Our target is the addiction module toxin RelE.

Here is its sequence: MDEPSELHSVCELKSFRNAAFASGLDEQDISLIVDILSKNPQAGDVMQGTGGCRKLRFAKKGTGKSGGYRTITFYGGSDLPVFLLTVFGKSEKANLTKAERNKLAGLTKIITDSYRGRVVKVGTGT

And here is the minibinder we start from: MSLAEQMKKAAKKAKKYPIATALLKALLDLYEEFRRSSRGGSRKRRRFIEKRFKQFLKFFEDFIQ

In silico complex, binder last:
């Protein structure tokens, strides 16, 4: 396993960053999430009814076993960056309703309609 | 009122609905980036995509009333 892997572009929205800080995550936490997704853009569990959004669990050090976070991501294919849409603590919201999943499906359609075949560099970090 | 201002207003009204608020803020970010990245591109494509953003915002507003 000597072959270098190509990293996938990650788009972290300003609103994602703001949600992360409001939930108690810091820059190092965001960097870890970005690193995970750049190496594996399909990380997390597919959320049915969302048009391809995934829920990636993230455990911040020192928060205990039940104080984890859920990052909502969208991987639309190799021609798009993976989008970091939002994040919330498990105690804040355990599961999304069907109506909320339908909203995500609308958002993912906007992403693909707006950005297919374009280079997106919003919120790449450094 | 501009579309961006409409999105900001909707996000304030959706405040009691954390997921809806988060998605509206994400929609605003995507719209702002679309505006920046589409500068100098096709006017027809920009109008088409802007119409989709407007339709999606209306979808949210109908939900959160």
């Amino acid at each position: 396993m000597d072959e270098p892997s190509e990293l996938h572009s990650v788009c972290e929205l300003k609103s994602f960053r703001n949600a992360a800080f409001a939930s108690g995550l810091d820059e190092q936490d965001i960097s870890l999430i970005v690193d995970i997704l750049s190496k594996n853009p399909q990380a997390g569990d597919v959320m049915q009814g969302t048009g391809g959004c995934r829920k990636l669990r993230f455990a911040k050090k020192g928060t205990g076993k039940s104080g984890g976070y859920r990052t909502i991501t969208f991987y639309g294919g190799s021609d798009l960056p993976v989008f970091l849409l939002t994040v919330f603590g498990k105690s804040e919201k355990a599961n999304l309703t069907k109506a909320e999943r339908n909203k995500l499906a609308g958002l993912t359609k906007i992403i693909t309609d707006s950005y297919r075949g374009r280079v997106v560099k919003v919120g790449t970090g450094t | 009122m501009s579309l961006a201002e409409q999105m900001k207003k909707a996000a304030k009204k959706a405040k009691k609905y954390p997921i809806a608020t988060a998605l509206l803020k994400a929609l605003l970010d995507l719209y702002e980036e679309f505006r920046r990245s589409s500068r100098g591109g096709s006017r027809k494509r920009r109008r088409f995509i802007e119409k989709r953003f407007k339709q999606f915002l209306k979808f949210f507003e109908d939900f959160i009333q």

Every structure and binding outcome that follows is a computational prediction, and none has been measured.

The first mutant is L30→F + F59→Y, and its predicted binding is weaker than that of the starting design, our baseline. The binder's L30, in helix 2, sits among the target's L13, F83, L107, I111 and Y115, while F59, in helix 3, rests against target K103. The mutant cannot be placed reliably, so we have no new contacts to inspect. A rigid ring may fit that hydrophobic cluster less well than leucine, but the added hydroxyl at 59 could also matter.

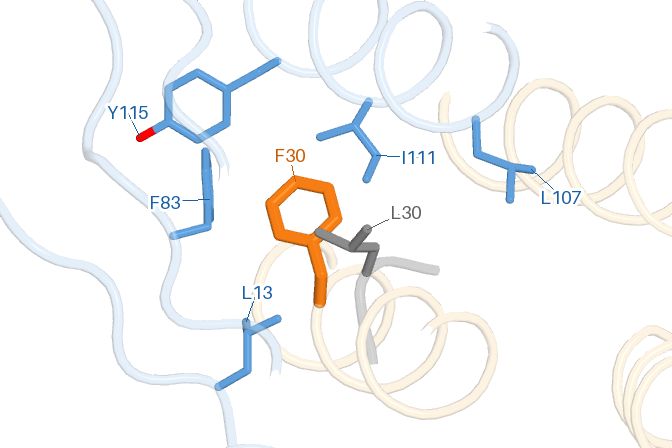
L30→F beside target L13, F83, L107, I111 and Y115, with the old side chain gray, the new one orange and target residues blue. Dashes in these pictures mark polar contacts in a single prediction; a bond that most other predictions lack is treated as absent in the text.

Next comes A26→I + R52→E + F56→L, and predicted binding is much stronger. In helix 2, the small A26 only grazes the target, whereas isoleucine reaches the target's L85, T86 and L107. In helix 3, R52 pairs with target D113 but lies near the positive K109. Glutamate reverses that arrangement, forming a salt bridge to K109 and touching target I110 while accepting a like charge at D113. L56 keeps the phenylalanine's partners, target G106, L107 and I110. Fuller packing and a new charge pairing plausibly help, though we cannot divide the credit. This becomes the baseline.

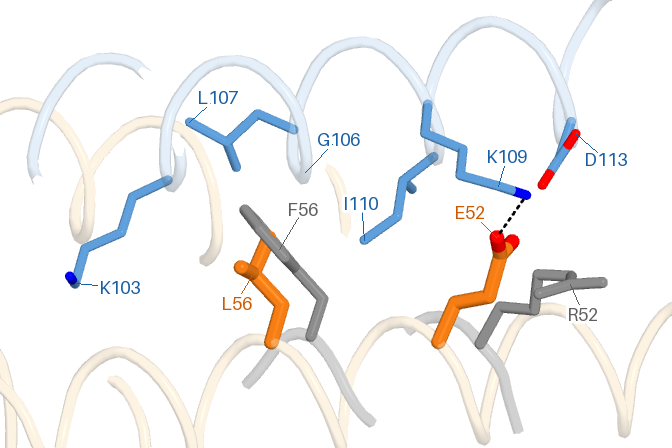
F56→L and R52→E with target G106, L107, K109, I110 and D113.

With I19→F + R39→Q + E52→D, predicted binding is much weaker. In the baseline, the binder's I19 nestles against target F88, L96 and E100, R39 has no lasting partner, and E52 bridges to target K109. No trustworthy complex emerges for the mutant. Aspartate keeps the charge but is a carbon shorter, so it may struggle to reach the lysine, and phenylalanine may crowd position 19.

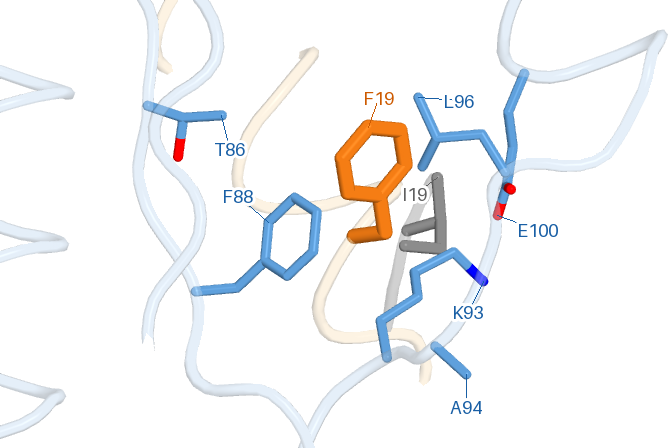
I19→F among target residues including F88, K93, L96 and E100.

Now take L27→V + E52→D + L56→I, which gives far weaker predicted binding. Both binder leucines normally touch target L107, and L56 also meets target G106 and I110. The mutant's position is too uncertain to tell us what replaces those contacts. Valine and isoleucine branch close to the backbone and generally suit helices less well than leucine. Aspartate at 52 is again a suspect, but again it has company.

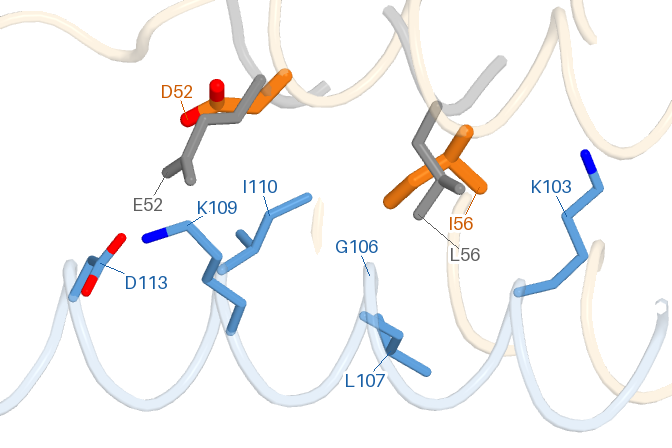
L56→I and E52→D opposite target G106, L107, K109, I110 and D113.

For I49→Y + F59→Q, the prediction is much weaker binding. The binder's I49 only skims target D113 and S114, while tyrosine leans on D113 and hydrogen bonds to its backbone. Q59 still meets target K103. Nearby, the binder's R45 and E52 lose contacts with D113, yet its F60 and F63 gain contacts with target L107 and E100. This mixed exchange does not explain so large a drop.

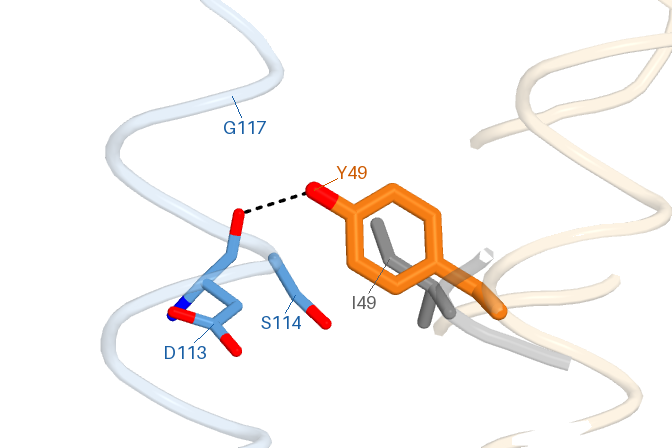
I49→Y next to target D113, S114 and G117.

We turn to L23→M + D29→F + F60→D, where predicted binding weakens sharply. In the baseline, the binder's L23 lies against target L107, D29 hydrogen bonds to the backbone of target K14 and S15, and F60 lies along target K103. The mutant has no dependable placement. Phenylalanine cannot make an aspartate's side-chain hydrogen bonds, and aspartate offers little surface for a lysine's hydrocarbon stem, so either swap could be costly.

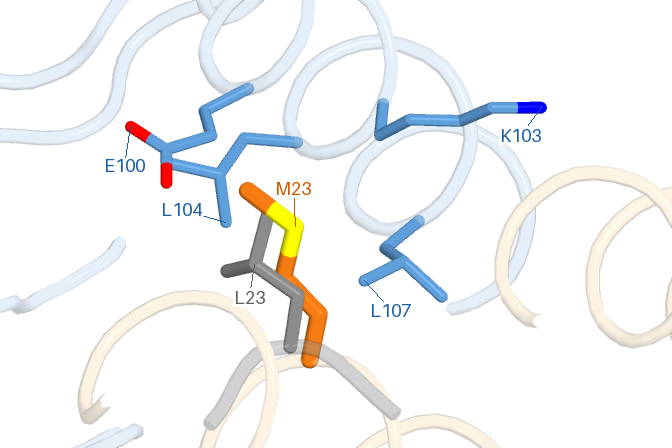
L23→M with target E100, K103, L104 and L107.

What about K12→E + F59→E? Predicted binding is stronger. Binder position 12, in helix 1, makes no persistent contact before or after. E59 stays against target K103, as the phenylalanine did, and the binder's F63 picks up target E100. Both mutations make the binder more negative, which may suit this lysine-bearing target helix, although no new salt bridge appears to support that reading. We carry both forward in the baseline.

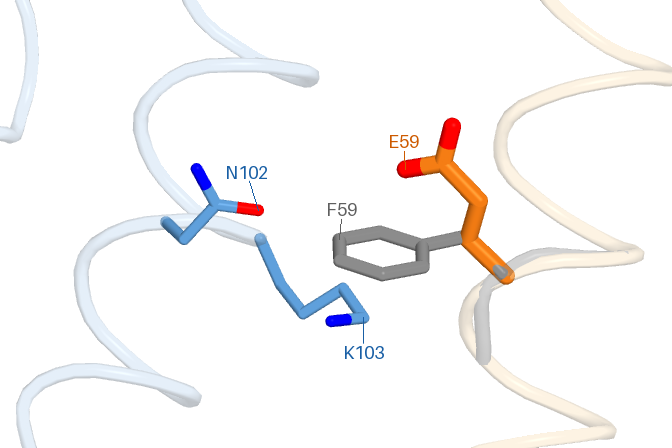
F59→E alongside target N102 and K103.

The mutant L27→W + R45→Q + E52→M is predicted to bind much more weakly. Beforehand, the binder's L27 touches target L107, R45 touches target G117, and E52 pairs with target K109. Afterwards, the binding arrangement is unresolved. Methionine cannot form that salt bridge, and tryptophan asks for much more room than leucine, so lost charge pairing and crowding are both reasonable guesses.

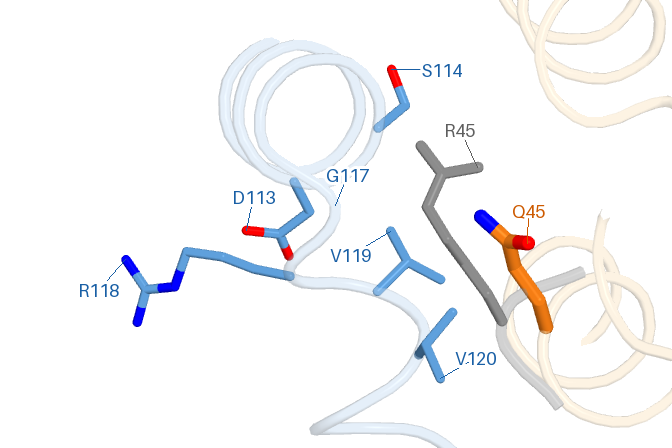
R45→Q near target D113, S114, G117 and R118.

Moving to A20→I + G40→S + G41→Y, we get stronger predicted binding. None of the original residues has a steady partner. Now I20, in helix 2, reaches target E100, and S40 brushes target R118. In the binder's loop, Y41 settles against target S114 and R118, hydrogen bonding to R118 and to the backbone of S114. The binder's R45 also gains a bond to the backbone of target R116, and F48 meets target D113, while F63 lets go of E100. A broader interface may be the reason, perhaps with a stiffer turn once the glycines are gone. All three mutations join the baseline.

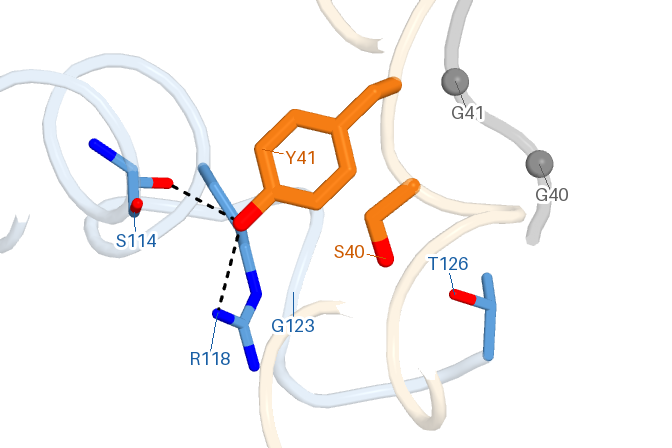
G41→Y and G40→S with target S114, R118, G123 and T126.

R45→M + F63→Y leaves predicted binding about the same. Methionine gives up the arginine's hydrogen bonds to the backbone of target D113, S114 and R116, and rests on target G117 instead. Y63 keeps the ring's contacts with target A99 and K103. The binder's S40 gains a backbone bond to target V119, while its S37 loses a bond to target R118. The arginine's bonds seem replaceable, but with no gain, the baseline stands.

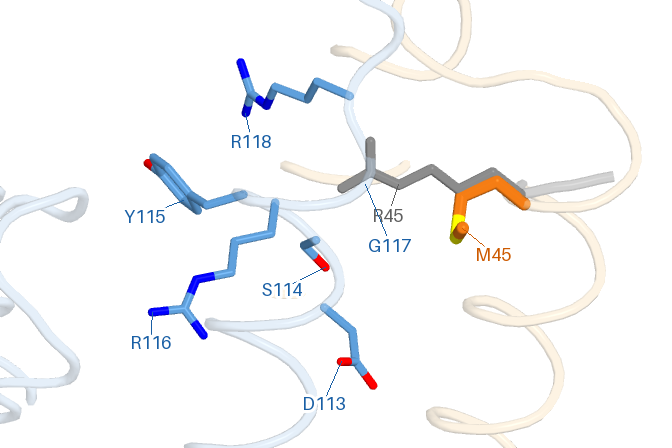
R45→M beside the target stretch from D113 to R118.

Consider I19→L + L30→G + E33→A: predicted binding is far weaker. L19 retains target L96 and E100 but loses F88. G30 has no side chain to offer target L13 and I111, and A33 cannot keep the salt bridge to target R118. The binder's A22, I26 and D29 shed contacts too, so the loosening runs along helix 2. Glycine probably leaves a hydrophobic gap and makes the helix less stable, though its effect is not isolated here.

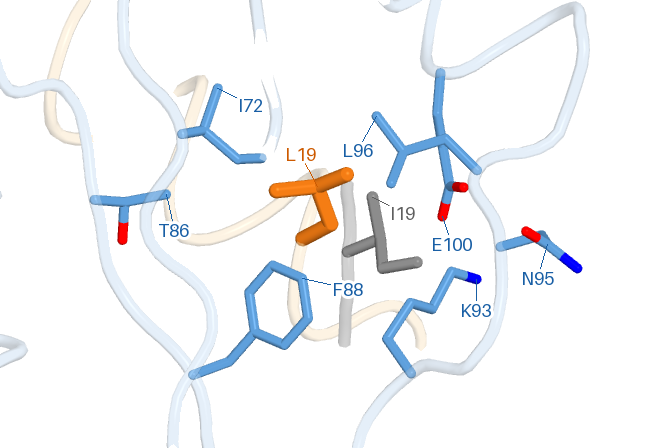
I19→L amid target residues including T86, F88, L96 and E100.

With A22→P + E33→N + F48→L, binding is predicted to be weaker. P22 still touches target F88, but N33 loses the bridge to target R118 and only grazes target L13 and Y115. L48 falls short of target D113, and the binder's I20 slips off target E100. Proline lacks the backbone hydrogen a helix normally uses, so it may distort helix 2 even while keeping its own contact.

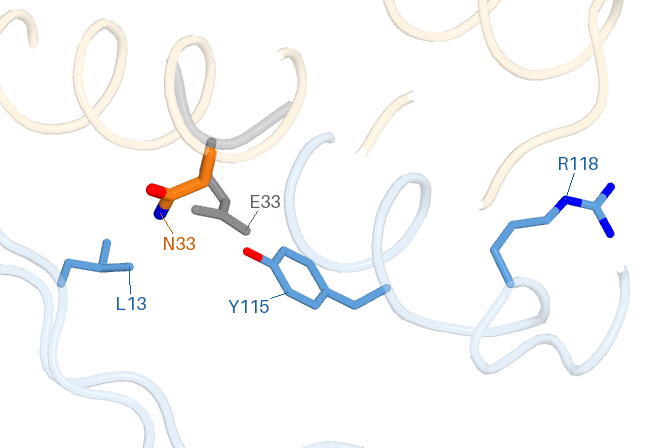
E33→N with target L13, Y115 and R118.

Next is D29→H + R45→Q + F60→W, which also weakens predicted binding. H29 touches target L13 and K14, but the aspartate's hydrogen bonds to the backbone of target K14 and S15 are gone. Q45 exchanges backbone bonds for contact with target G117, and W60 adds target L107 to its contact with K103. A carboxylate is well suited to accepting bonds from backbone amides, so its loss at 29 is a plausible cost that the extra packing does not repay.

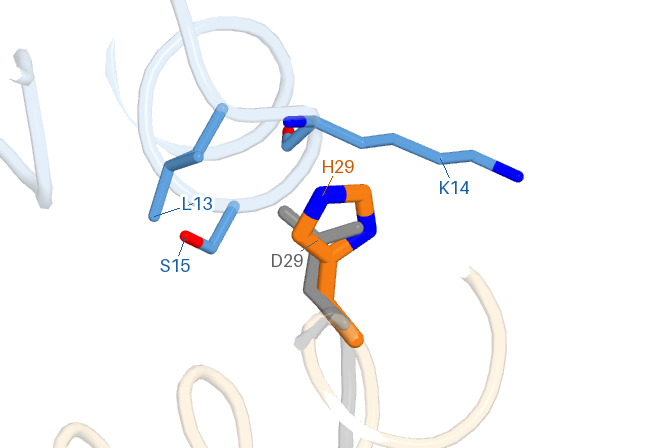
D29→H facing target L13, K14 and S15.

For E33→D + R45→M, predicted binding is essentially unchanged. The shorter acid at binder position 33 still forms a salt bridge with target R118, perhaps because the long arginine can adjust. M45 again trades backbone hydrogen bonds for contact with target G117, which the binder's Y41 now touches as well. This end of the interface appears accommodating, and we keep the baseline.

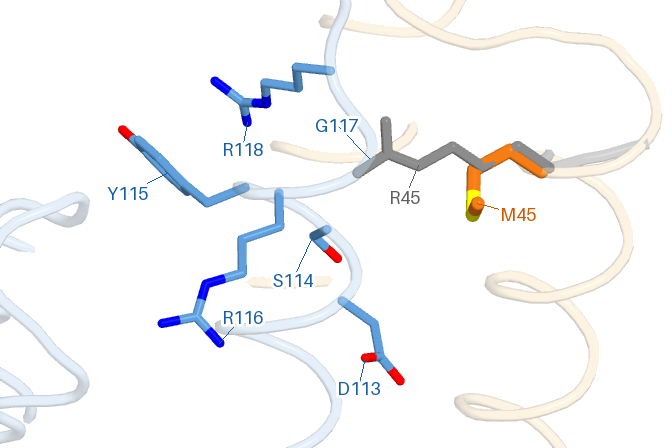
R45→M with target D113, S114, R116, G117 and R118.

Now I19→T + L23→K + F53→L, and predicted binding becomes much weaker. The baseline uses I19 against target F88, L96 and E100, L23 against target L107, and F53 against target I110. The mutant yields no credible bound arrangement. Threonine and leucine reduce the available hydrophobic surface, while lysine brings a charge to a site facing a target leucine. Any of these could undermine the packing.

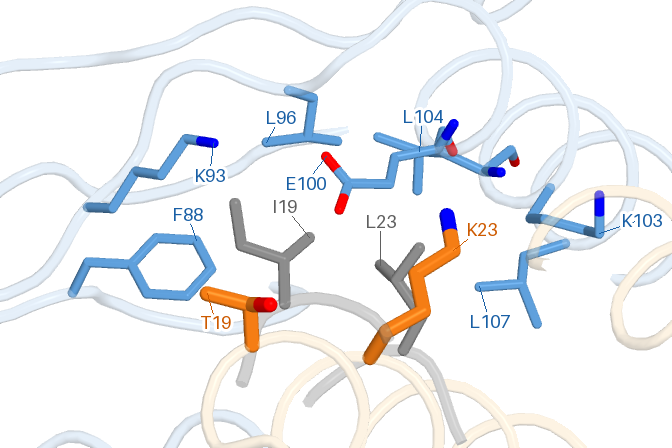
I19→T and L23→K, with the mutant overlaid on the baseline's pose, near target F88, L96, E100, K103 and L107.

R45→E + I49→H makes little difference to predicted binding. E45 replaces the arginine's backbone bonds with a salt bridge to target R118, and H49 sits against target D113, which isoleucine hardly reaches. Meanwhile the binder's Y41 loses its hydrogen bonds and its contact with target S114. Gains and losses may cancel, or these polar contacts may each be worth little. Neither mutation is kept.

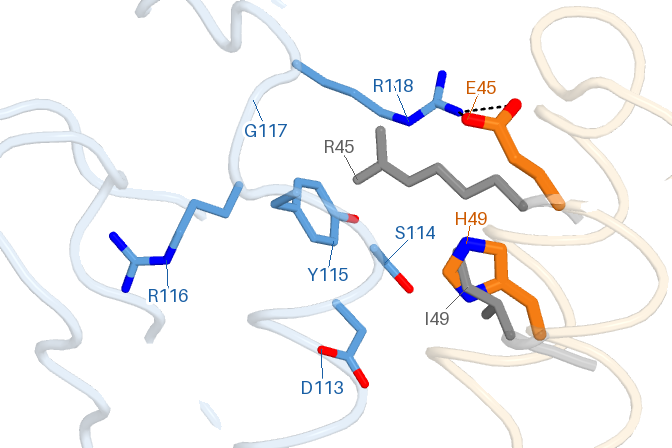
R45→E and I49→H along target residues D113 to R118.

With L23→P + R45→K, we see far weaker predicted binding. K45 preserves the positive charge and the bonds to the backbone of target D113 and R116, though not S114. P23 leaves target L107 for K103, and its neighbours suffer: the binder's I19 loses target F88 and L96, and I20 loses target E100. Since position 45 has accepted more drastic changes, proline disrupting helix 2 is the likelier cause.

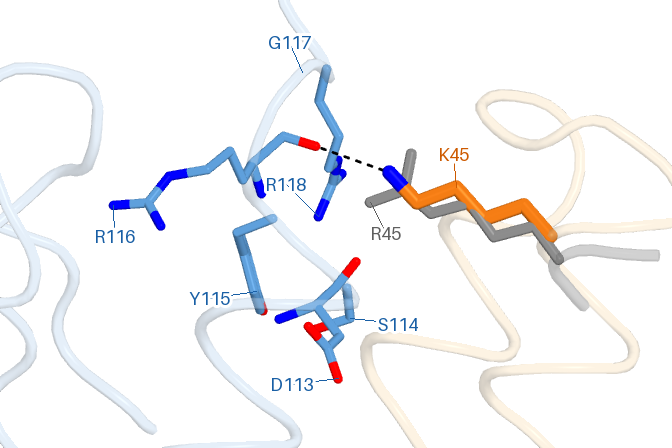
R45→K near target D113, S114, R116 and R118.

Take E33→S + R45→W + I49→L, where predicted binding stays roughly level. S33 gives up the salt bridge and scarcely reaches target R118. W45 lies against target D113 and G117 in place of the arginine's hydrogen bonds, and L49 makes fuller contact with target D113 and S114. Packing may compensate for the polar losses, and the bridge from 33 looks dispensable in this setting. The baseline is retained.

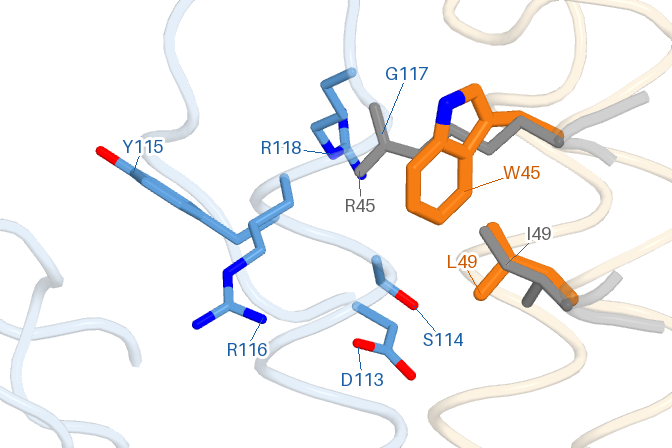
R45→W and I49→L with target D113, S114, G117 and R118.

The best design overall therefore carries K12→E + A20→I + A26→I + G40→S + G41→Y + R52→E + F56→L + F59→E. Its predicted binding is much stronger than the starting design's, and its interface is modelled with confidence.

Here is its sequence: MSLAEQMKKAAEKAKKYPIITALLKILLDLYEEFRRSSRSYSRKRRRFIEKEFKQLLKEFEDFIQ

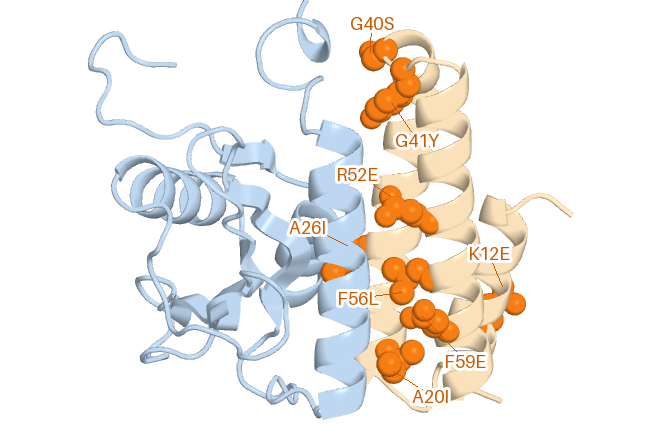
The whole final complex, with the target pale blue, the binder pale orange and side chains that differ from the start as orange spheres.

So what does this target want? The mutations came in groups, so advice about any one position is an inference. The predictions favor an aliphatic face on binder helix 2, with I19 against target F88 and L96, then L23, I26 and L27 around target L107, and L30 against target L13 and I111. Beside that face, they favor aspartate at 29 to hydrogen bond with the backbone of target K14 and S15.

On binder helix 3, they favor glutamate at 52 to reach target K109, hydrophobic F53 and L56 against target I110, and aromatic rings at 60 and 63 along target K103. Acids at binder positions 12 and 59 help as a pair, and I20, S40 and Y41 help as a group, extending the interface toward target E100 and R118. Binder positions 33 and 45 accept varied chemistry.

What the predictions discourage is proline or glycine within the contact face of helix 2, charged or bulky aromatic residues in place of its aliphatic ones, losing the carboxylate at 29, and shortening or neutralizing the acid at 52.